# Side-chain choices in a minibinder for an EthD domain-containing protein

The target is an EthD domain-containing protein from leotiomyceta.

Target sequence: MSEACIKLSFFFNKLPDVSYEHFYKHYGHVHADLTVGTKAFGQFNIQRYTQHHATPEMREKLRSIGMSVLDWDACSTLWVKSWEDAERFFGSPEYSKLADDCKHFMDTSNGIPCMAG

Starting binder sequence: QEFEAETDAAESPESAAKVRELRRILAAAADGEGITEEEALARTERLAKENGLPLEYVYAYYRYFFN

Every structure and binding outcome here is a prediction, with no experimental measurement behind it.

## The binder's third helix and N-terminal loop

The first variant combines E6A, R23V, Y64I and F65L. Binder Glu6 pairs its backbone with target Gln51, Arg23 forms a salt bridge with target Asp33, and Tyr64 and Phe65 rest on target Leu34. Binding-wise, the variant is predicted to be greatly impaired. It has no reliable placement on the target. Losing a charge pair and two aromatic rings may be responsible, but their effects cannot be separated. The starting design remains the running best.

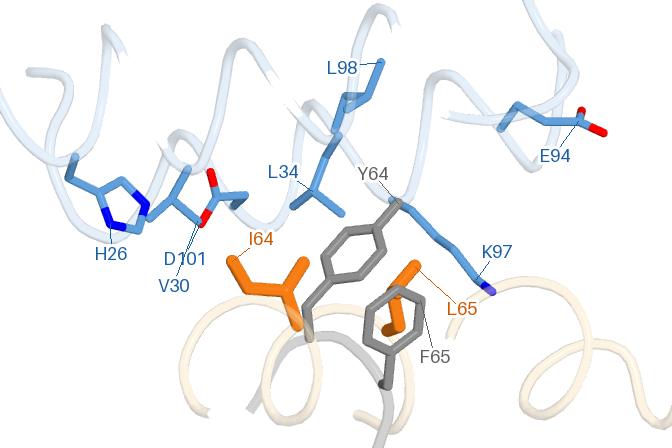
Y64I and F65L near target Leu34, Lys97 and Asp101, with old side chains gray, new ones orange and target residues blue. Dashes in these pictures mark polar contacts in a single prediction; the text follows the consensus of the predictions, so the two can differ.

Next come Q1N, A60V and Y64N. Binder Gln1 and Ala60 only graze the target, whereas Tyr64 lies against target Leu34, Lys97 and Asp101. In this variant, the binder's modelled hold is far weaker, and the replacements are dropped. The bound arrangement is again uncertain. Both variants so far remove the Tyr64 ring, making it a suspect.

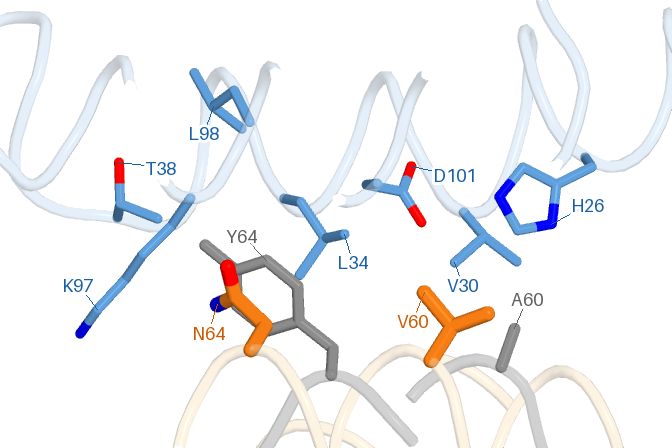
Y64N and A60V with target His26, Val30, Leu34 and Asp101.

F3R, D31R and E56D replace three binder residues with no consistent target contact. The variant's predicted engagement likely intensifies, and it becomes the running best. Binder Asp56 just brushes target His22 and neither arginine finds a steady partner, so the contacts do not explain the gain.

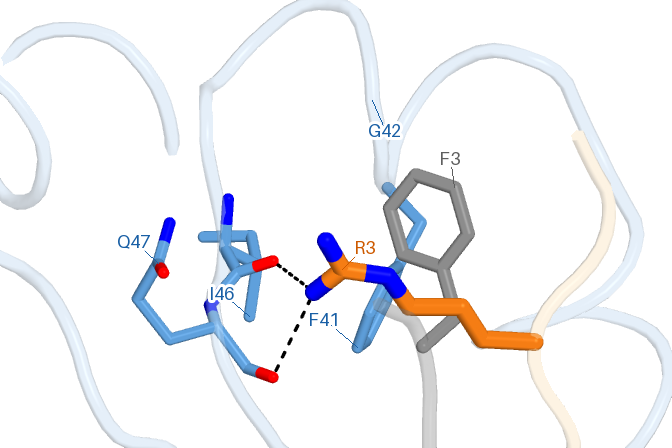
F3R near target Phe41, Gly42 and Gln47.

## The target helix from His22 to Asp33

V19R changes a valine in the binder's first helix that leans on target His29. The replacement renders the binder stickier in the prediction and is carried forward. Arg19 still lies against that histidine, hydrogen-bonds to its backbone and forms a salt bridge with target Asp33. Arginine's length and charge probably let it serve both sites. Binder Arg3 also settles onto target Val36.

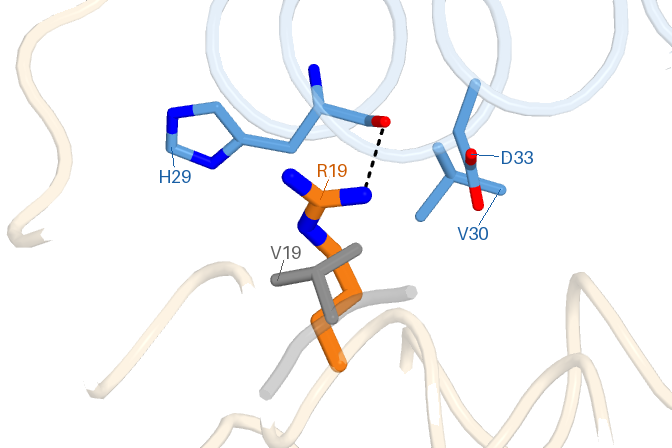
V19R with target His29, Val30 and Asp33.

A10P, T44A, D56E and A60L arrive together. Binder Ala10 grazes target His29, Asp56 rests on target His22, and Ala60 scarcely reaches target His26 and Val30; binder Thr44 has no steady partner. Predicted binding is improved, and all four enter the running best. Leu60 fits against target His22, His26 and Val30. The restored Glu56 hydrogen-bonds to target His22 and pairs with target Lys25, while the Pro10 backbone bonds to target His29. Better filling, longer reach and a stiffer loop may each contribute.

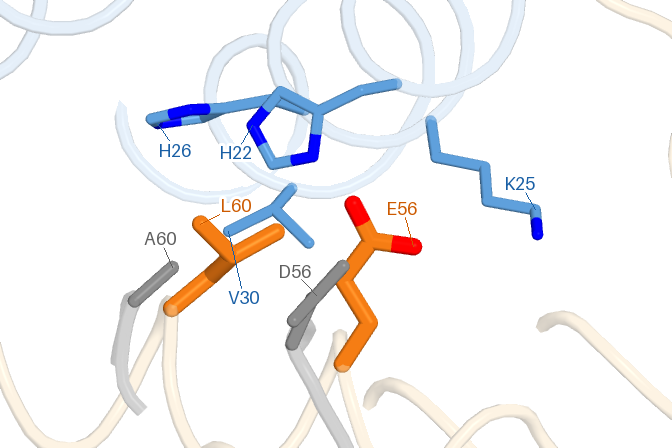
A60L and D56E with target His22, Lys25, His26 and Val30.

## The target strand and flanking helices

The next variant carries A5I, E56L and Y64F. Binder Ala5 sits on target Ala32 and Val36, Glu56 engages target His22 and Lys25, and Tyr64 spans target Leu34, Lys97, Leu98 and Asp101. The computed hold is much weaker, so the running best stands. Ile5 and Phe64 keep their predecessors' partners, but Leu56 loses the hydrogen bond and salt bridge, and the binder's loop sheds some strand contacts. The lost charge is a plausible cause, though it is not isolated.

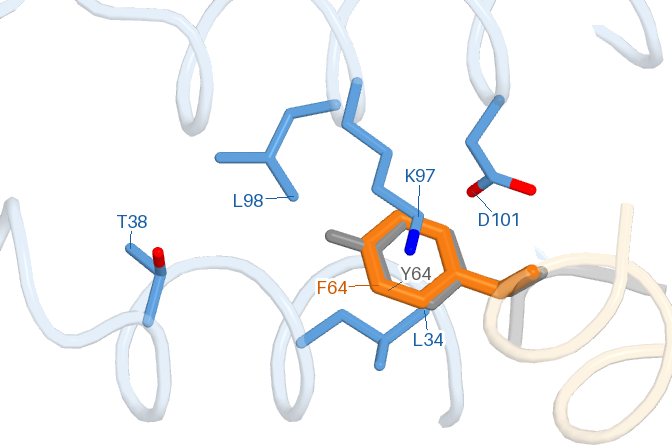
Y64F with target Leu34, Lys97, Leu98 and Asp101.

E6Y replaces a binder glutamate that runs along target Thr50 and Gln51 and forms a salt bridge with target Arg48. Predicted engagement likely fades, and glutamate stays. Tyrosine preserves the Thr50 contact and Gln51 backbone pairing on the target strand but loses Arg48, suggesting that the negative charge adds something a ring cannot.

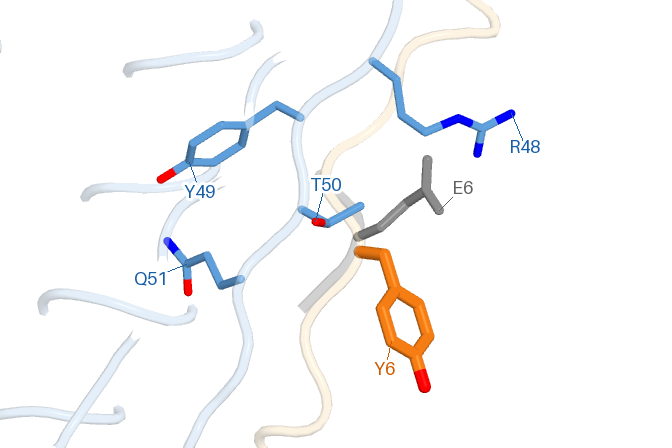
E6Y beside target Arg48, Thr50 and Gln51.

T7L alters a binder threonine that hydrogen-bonds to target Gln51 and His53. It leaves the binder less sticky in the model and is discarded. Leucine still touches target Gln51, but its side chain cannot form hydrogen bonds, and nearby loop contacts slip. This polar patch appears to favor the small hydroxyl-bearing residue.

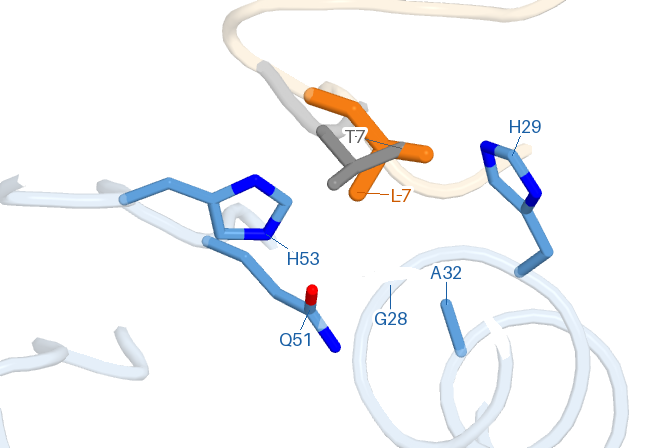
T7L with target Ala32, Gln51 and His53.

Y64V exchanges the binder ring lying across target Leu34, Lys97, Leu98 and Asp101. In binding terms, the variant is computed to be impaired, so tyrosine is retained. Valine reaches only target Leu34 and Asp101, and the backbone bond to target Lys97 disappears. It is probably too short to cover this surface.

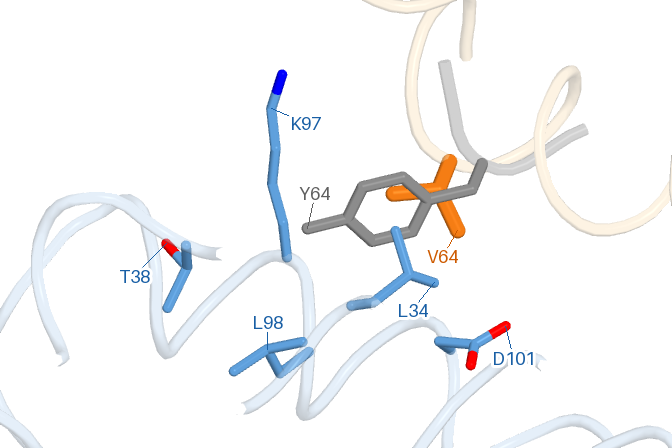
Y64V with target Leu34, Lys97, Leu98 and Asp101.

## Around target Asp33 and His29

R23H changes a binder arginine that lies against target Asp33 and pairs with its charge. The binder's predicted hold is far weaker, and arginine stays. His23 touches target Asp33 and Leu34 but makes no salt bridge, and binder Glu56 loses its own with target Lys25. Histidine is shorter and mostly neutral, so this single replacement suggests a need for positive charge with long reach.

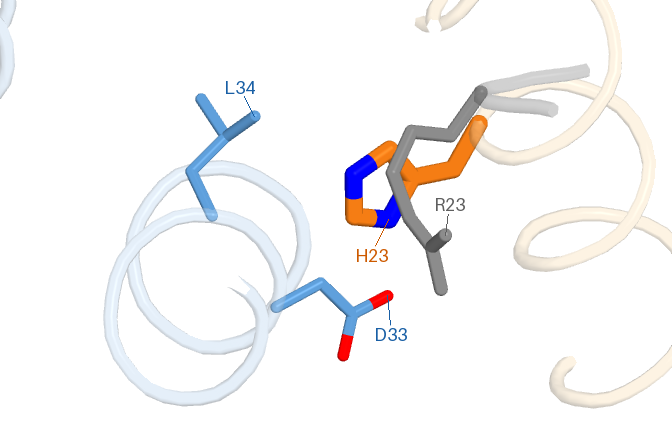
R23H beside target Asp33 and Leu34.

R20K, Y57F and Y61V are tried together. Binder Arg20 touches target Asp33, while Tyr57 and Tyr61 both cover target Val30 and hydrogen-bond to target His29 and Asp33, respectively. Predicted engagement likely fades sharply, and none is kept. No dependable complex emerges. Neither new side chain at 57 or 61 can supply tyrosine's hydrogen bond, which may be part of the cost.

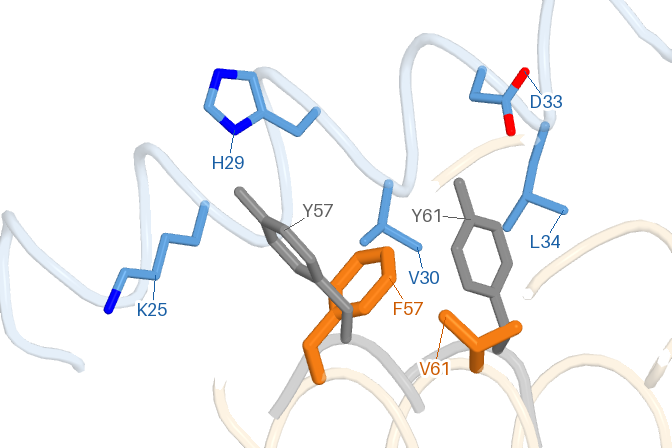
Y57F and Y61V, laid onto the earlier design's pose, with target His29, Val30 and Asp33.

Another variant joins A5F, D8P, R19Y and L60R. Binder Ala5 meets target Ala32 and Val36, Asp8 bonds to target His53, Arg19 links target His29 and Asp33, and Leu60 covers target His22, His26 and Val30. The set is expected to make the binder far less sticky and is dropped. Its placement is unresolved, so crowding at 5, lost polar bonds and a buried charge at 60 remain conjectures.

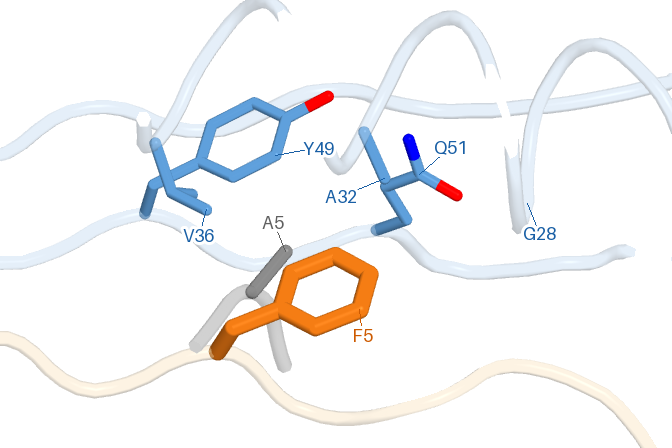
A5F near target Ala32, Val36 and Tyr49.

E6T, A9Y, Y61V and R63H follow. Binder Glu6 pairs with target Arg48, Ala9 nestles against target Gly28 and His29, Tyr61 bonds to target Asp33, and Arg63 touches target His104. Modelled binding is severely impaired, leaving the running best unchanged. The new contacts cannot be trusted. Both variants containing Y61V fare this way, which casts suspicion on it without isolating it.

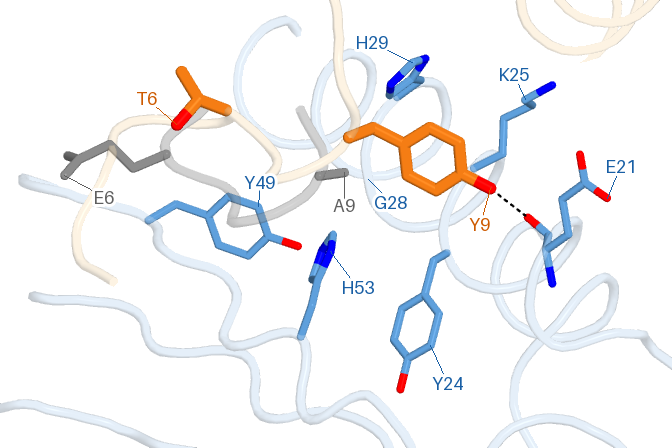
A9Y and E6T with target Gly28, His29, Tyr49 and His53.

## The binder's loop and neighboring helix contacts

E11S replaces a binder glutamate resting on target His29. The computed hold is weaker, and Glu11 is retained. Serine hardly reaches the histidine, and binder Ala9 loses its packing against target Gly28 and His29. The longer side chain may help seat this stretch of loop.

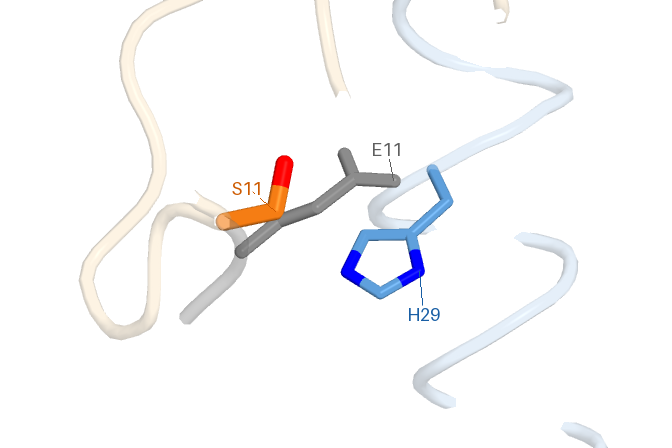
E11S beside target His29.

R3F, A9Q, P10E and L60Y come as a set. Binder Arg3 hydrogen-bonds to the target backbone at Val36 and Thr38, Ala9 and Pro10 bond through their backbones to target His29, and Leu60 covers target His22, His26 and Val30. Engagement likely fades in the prediction, and the set is discarded. Gln9 and Tyr60 find new partners, but the hydrogen bonds from positions 3, 9 and 10 vanish. The new contacts apparently fail to compensate.

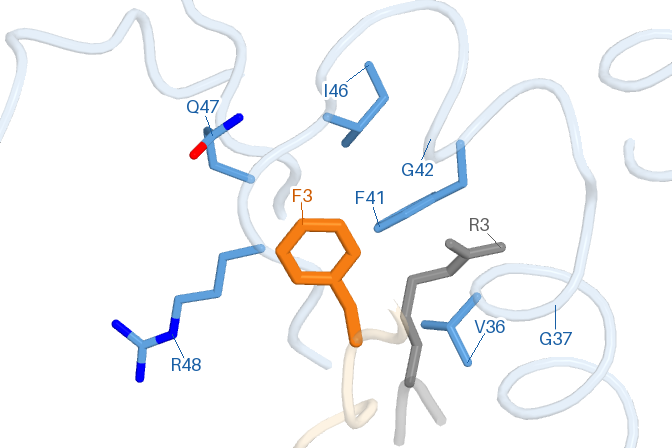
R3F with target Val36, Gly37 and Phe41.

R3P, A5L and E11W all fall in the binder's loop, where Arg3 touches target Val36 and Phe41, Ala5 meets target Ala32 and Val36, and Glu11 rests on target His29. They render the modelled binder much less sticky and are not kept. Leu5 additionally reaches target Tyr49, but Pro3 retains only target Phe41 and Trp11 has no stable partner. Binder Ala9 and Pro10 also lose contacts, suggesting a displaced loop.

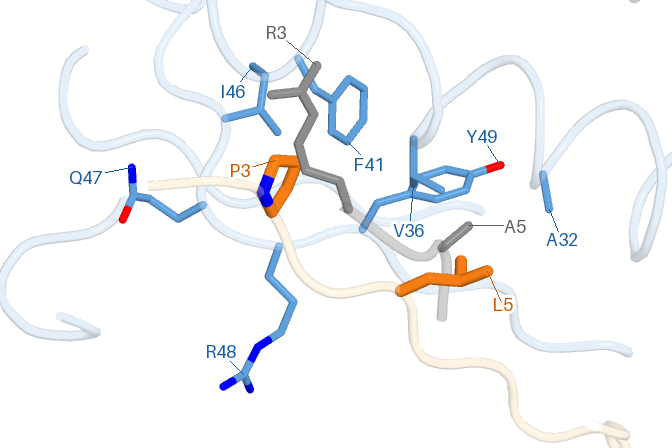
R3P and A5L, with the old binder laid onto the new pose, near target Ala32, Val36, Phe41 and Tyr49.

R3F, R19A and L60A alter the binder's links to target Val36 and Thr38, to target His29 and Asp33, and to the target's His26 patch, respectively. Binding-wise, the variant is predicted to be heavily impaired, so the running best stands. Phe3 lies against the target without hydrogen bonds, and both alanines only skim it. This fits the earlier gains from variants introducing Arg19 and Leu60, although the loss cannot be apportioned.

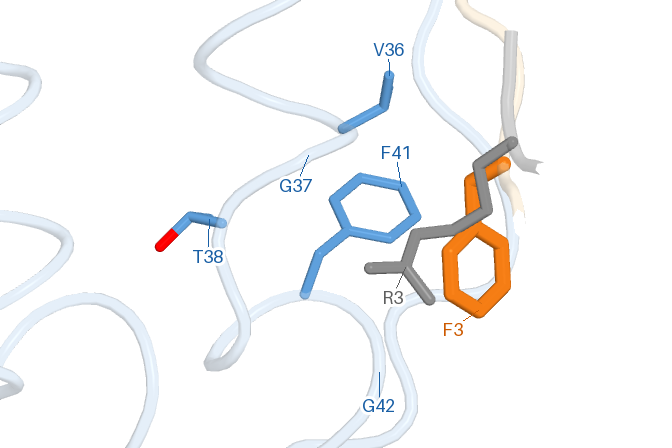
R3F with target Val36, Thr38, Phe41 and Gly42.

A5S, E11D and R23K change binder residues that contact target Ala32 and Val36, target His29, and target Asp33, respectively. The expected hold is far weaker, and the variant is set aside. Asp11 keeps its contact, but Ser5 disengages, and Lys23 bonds to the backbone of target Asp33 without a salt bridge. Binder Arg20 picks one up instead. Charge alone may be insufficient at 23, though a polar serine facing a nonpolar patch could also explain the loss.

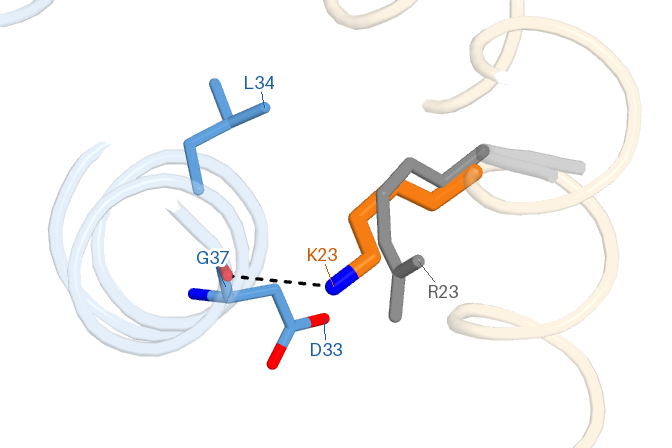
R23K with target Asp33, Leu34 and Gly37.

## The interface as a whole

The overall best is the fifth variant, predicted to bind far better than the start and with a confidently modelled interface. It carries F3R, A10P, V19R, D31R, T44A and A60L, with position 56 back at glutamate.

Final binder sequence: QEREAETDAPESPESAAKRRELRRILAAAARGEGITEEEALARAERLAKENGLPLEYVYLYYRYFFN

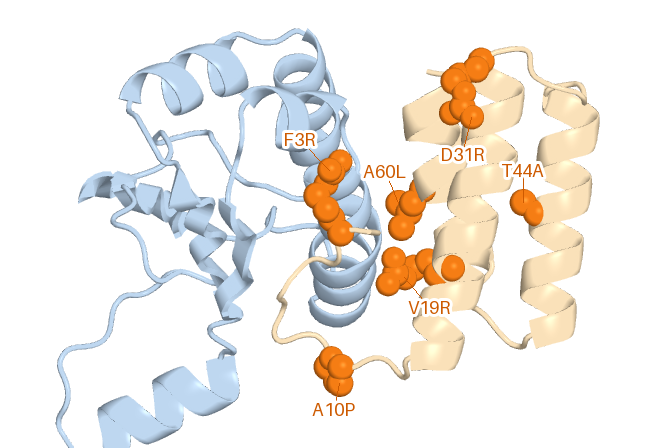
The final complex, with the target pale blue, the binder pale orange and side chains that differ from the start as orange spheres.

The predictions favor a binder that surrounds the target helix bearing His29 and Asp33. Arginines at binder positions 19 and 23 have direct support from single replacements, probably because they deliver positive charge to target Asp33. On the binder's third helix, a large aromatic residue suits position 64. Combined replacements more tentatively favor glutamate at 56, leucine at 60 and hydrogen-bonding tyrosines at 57 and 61.

In the binder's loop, the predictions favor glutamate at 6 for target Arg48, threonine at 7 for target Gln51 and His53, and glutamate at 11 for target His29. Arginine at 3, small residues at 5 and 9, and proline at 10 have less direct support. The changes to avoid are trading polar partners for hydrophobic bulk, crowding the loop, and shortening the side chains that reach the target's helices.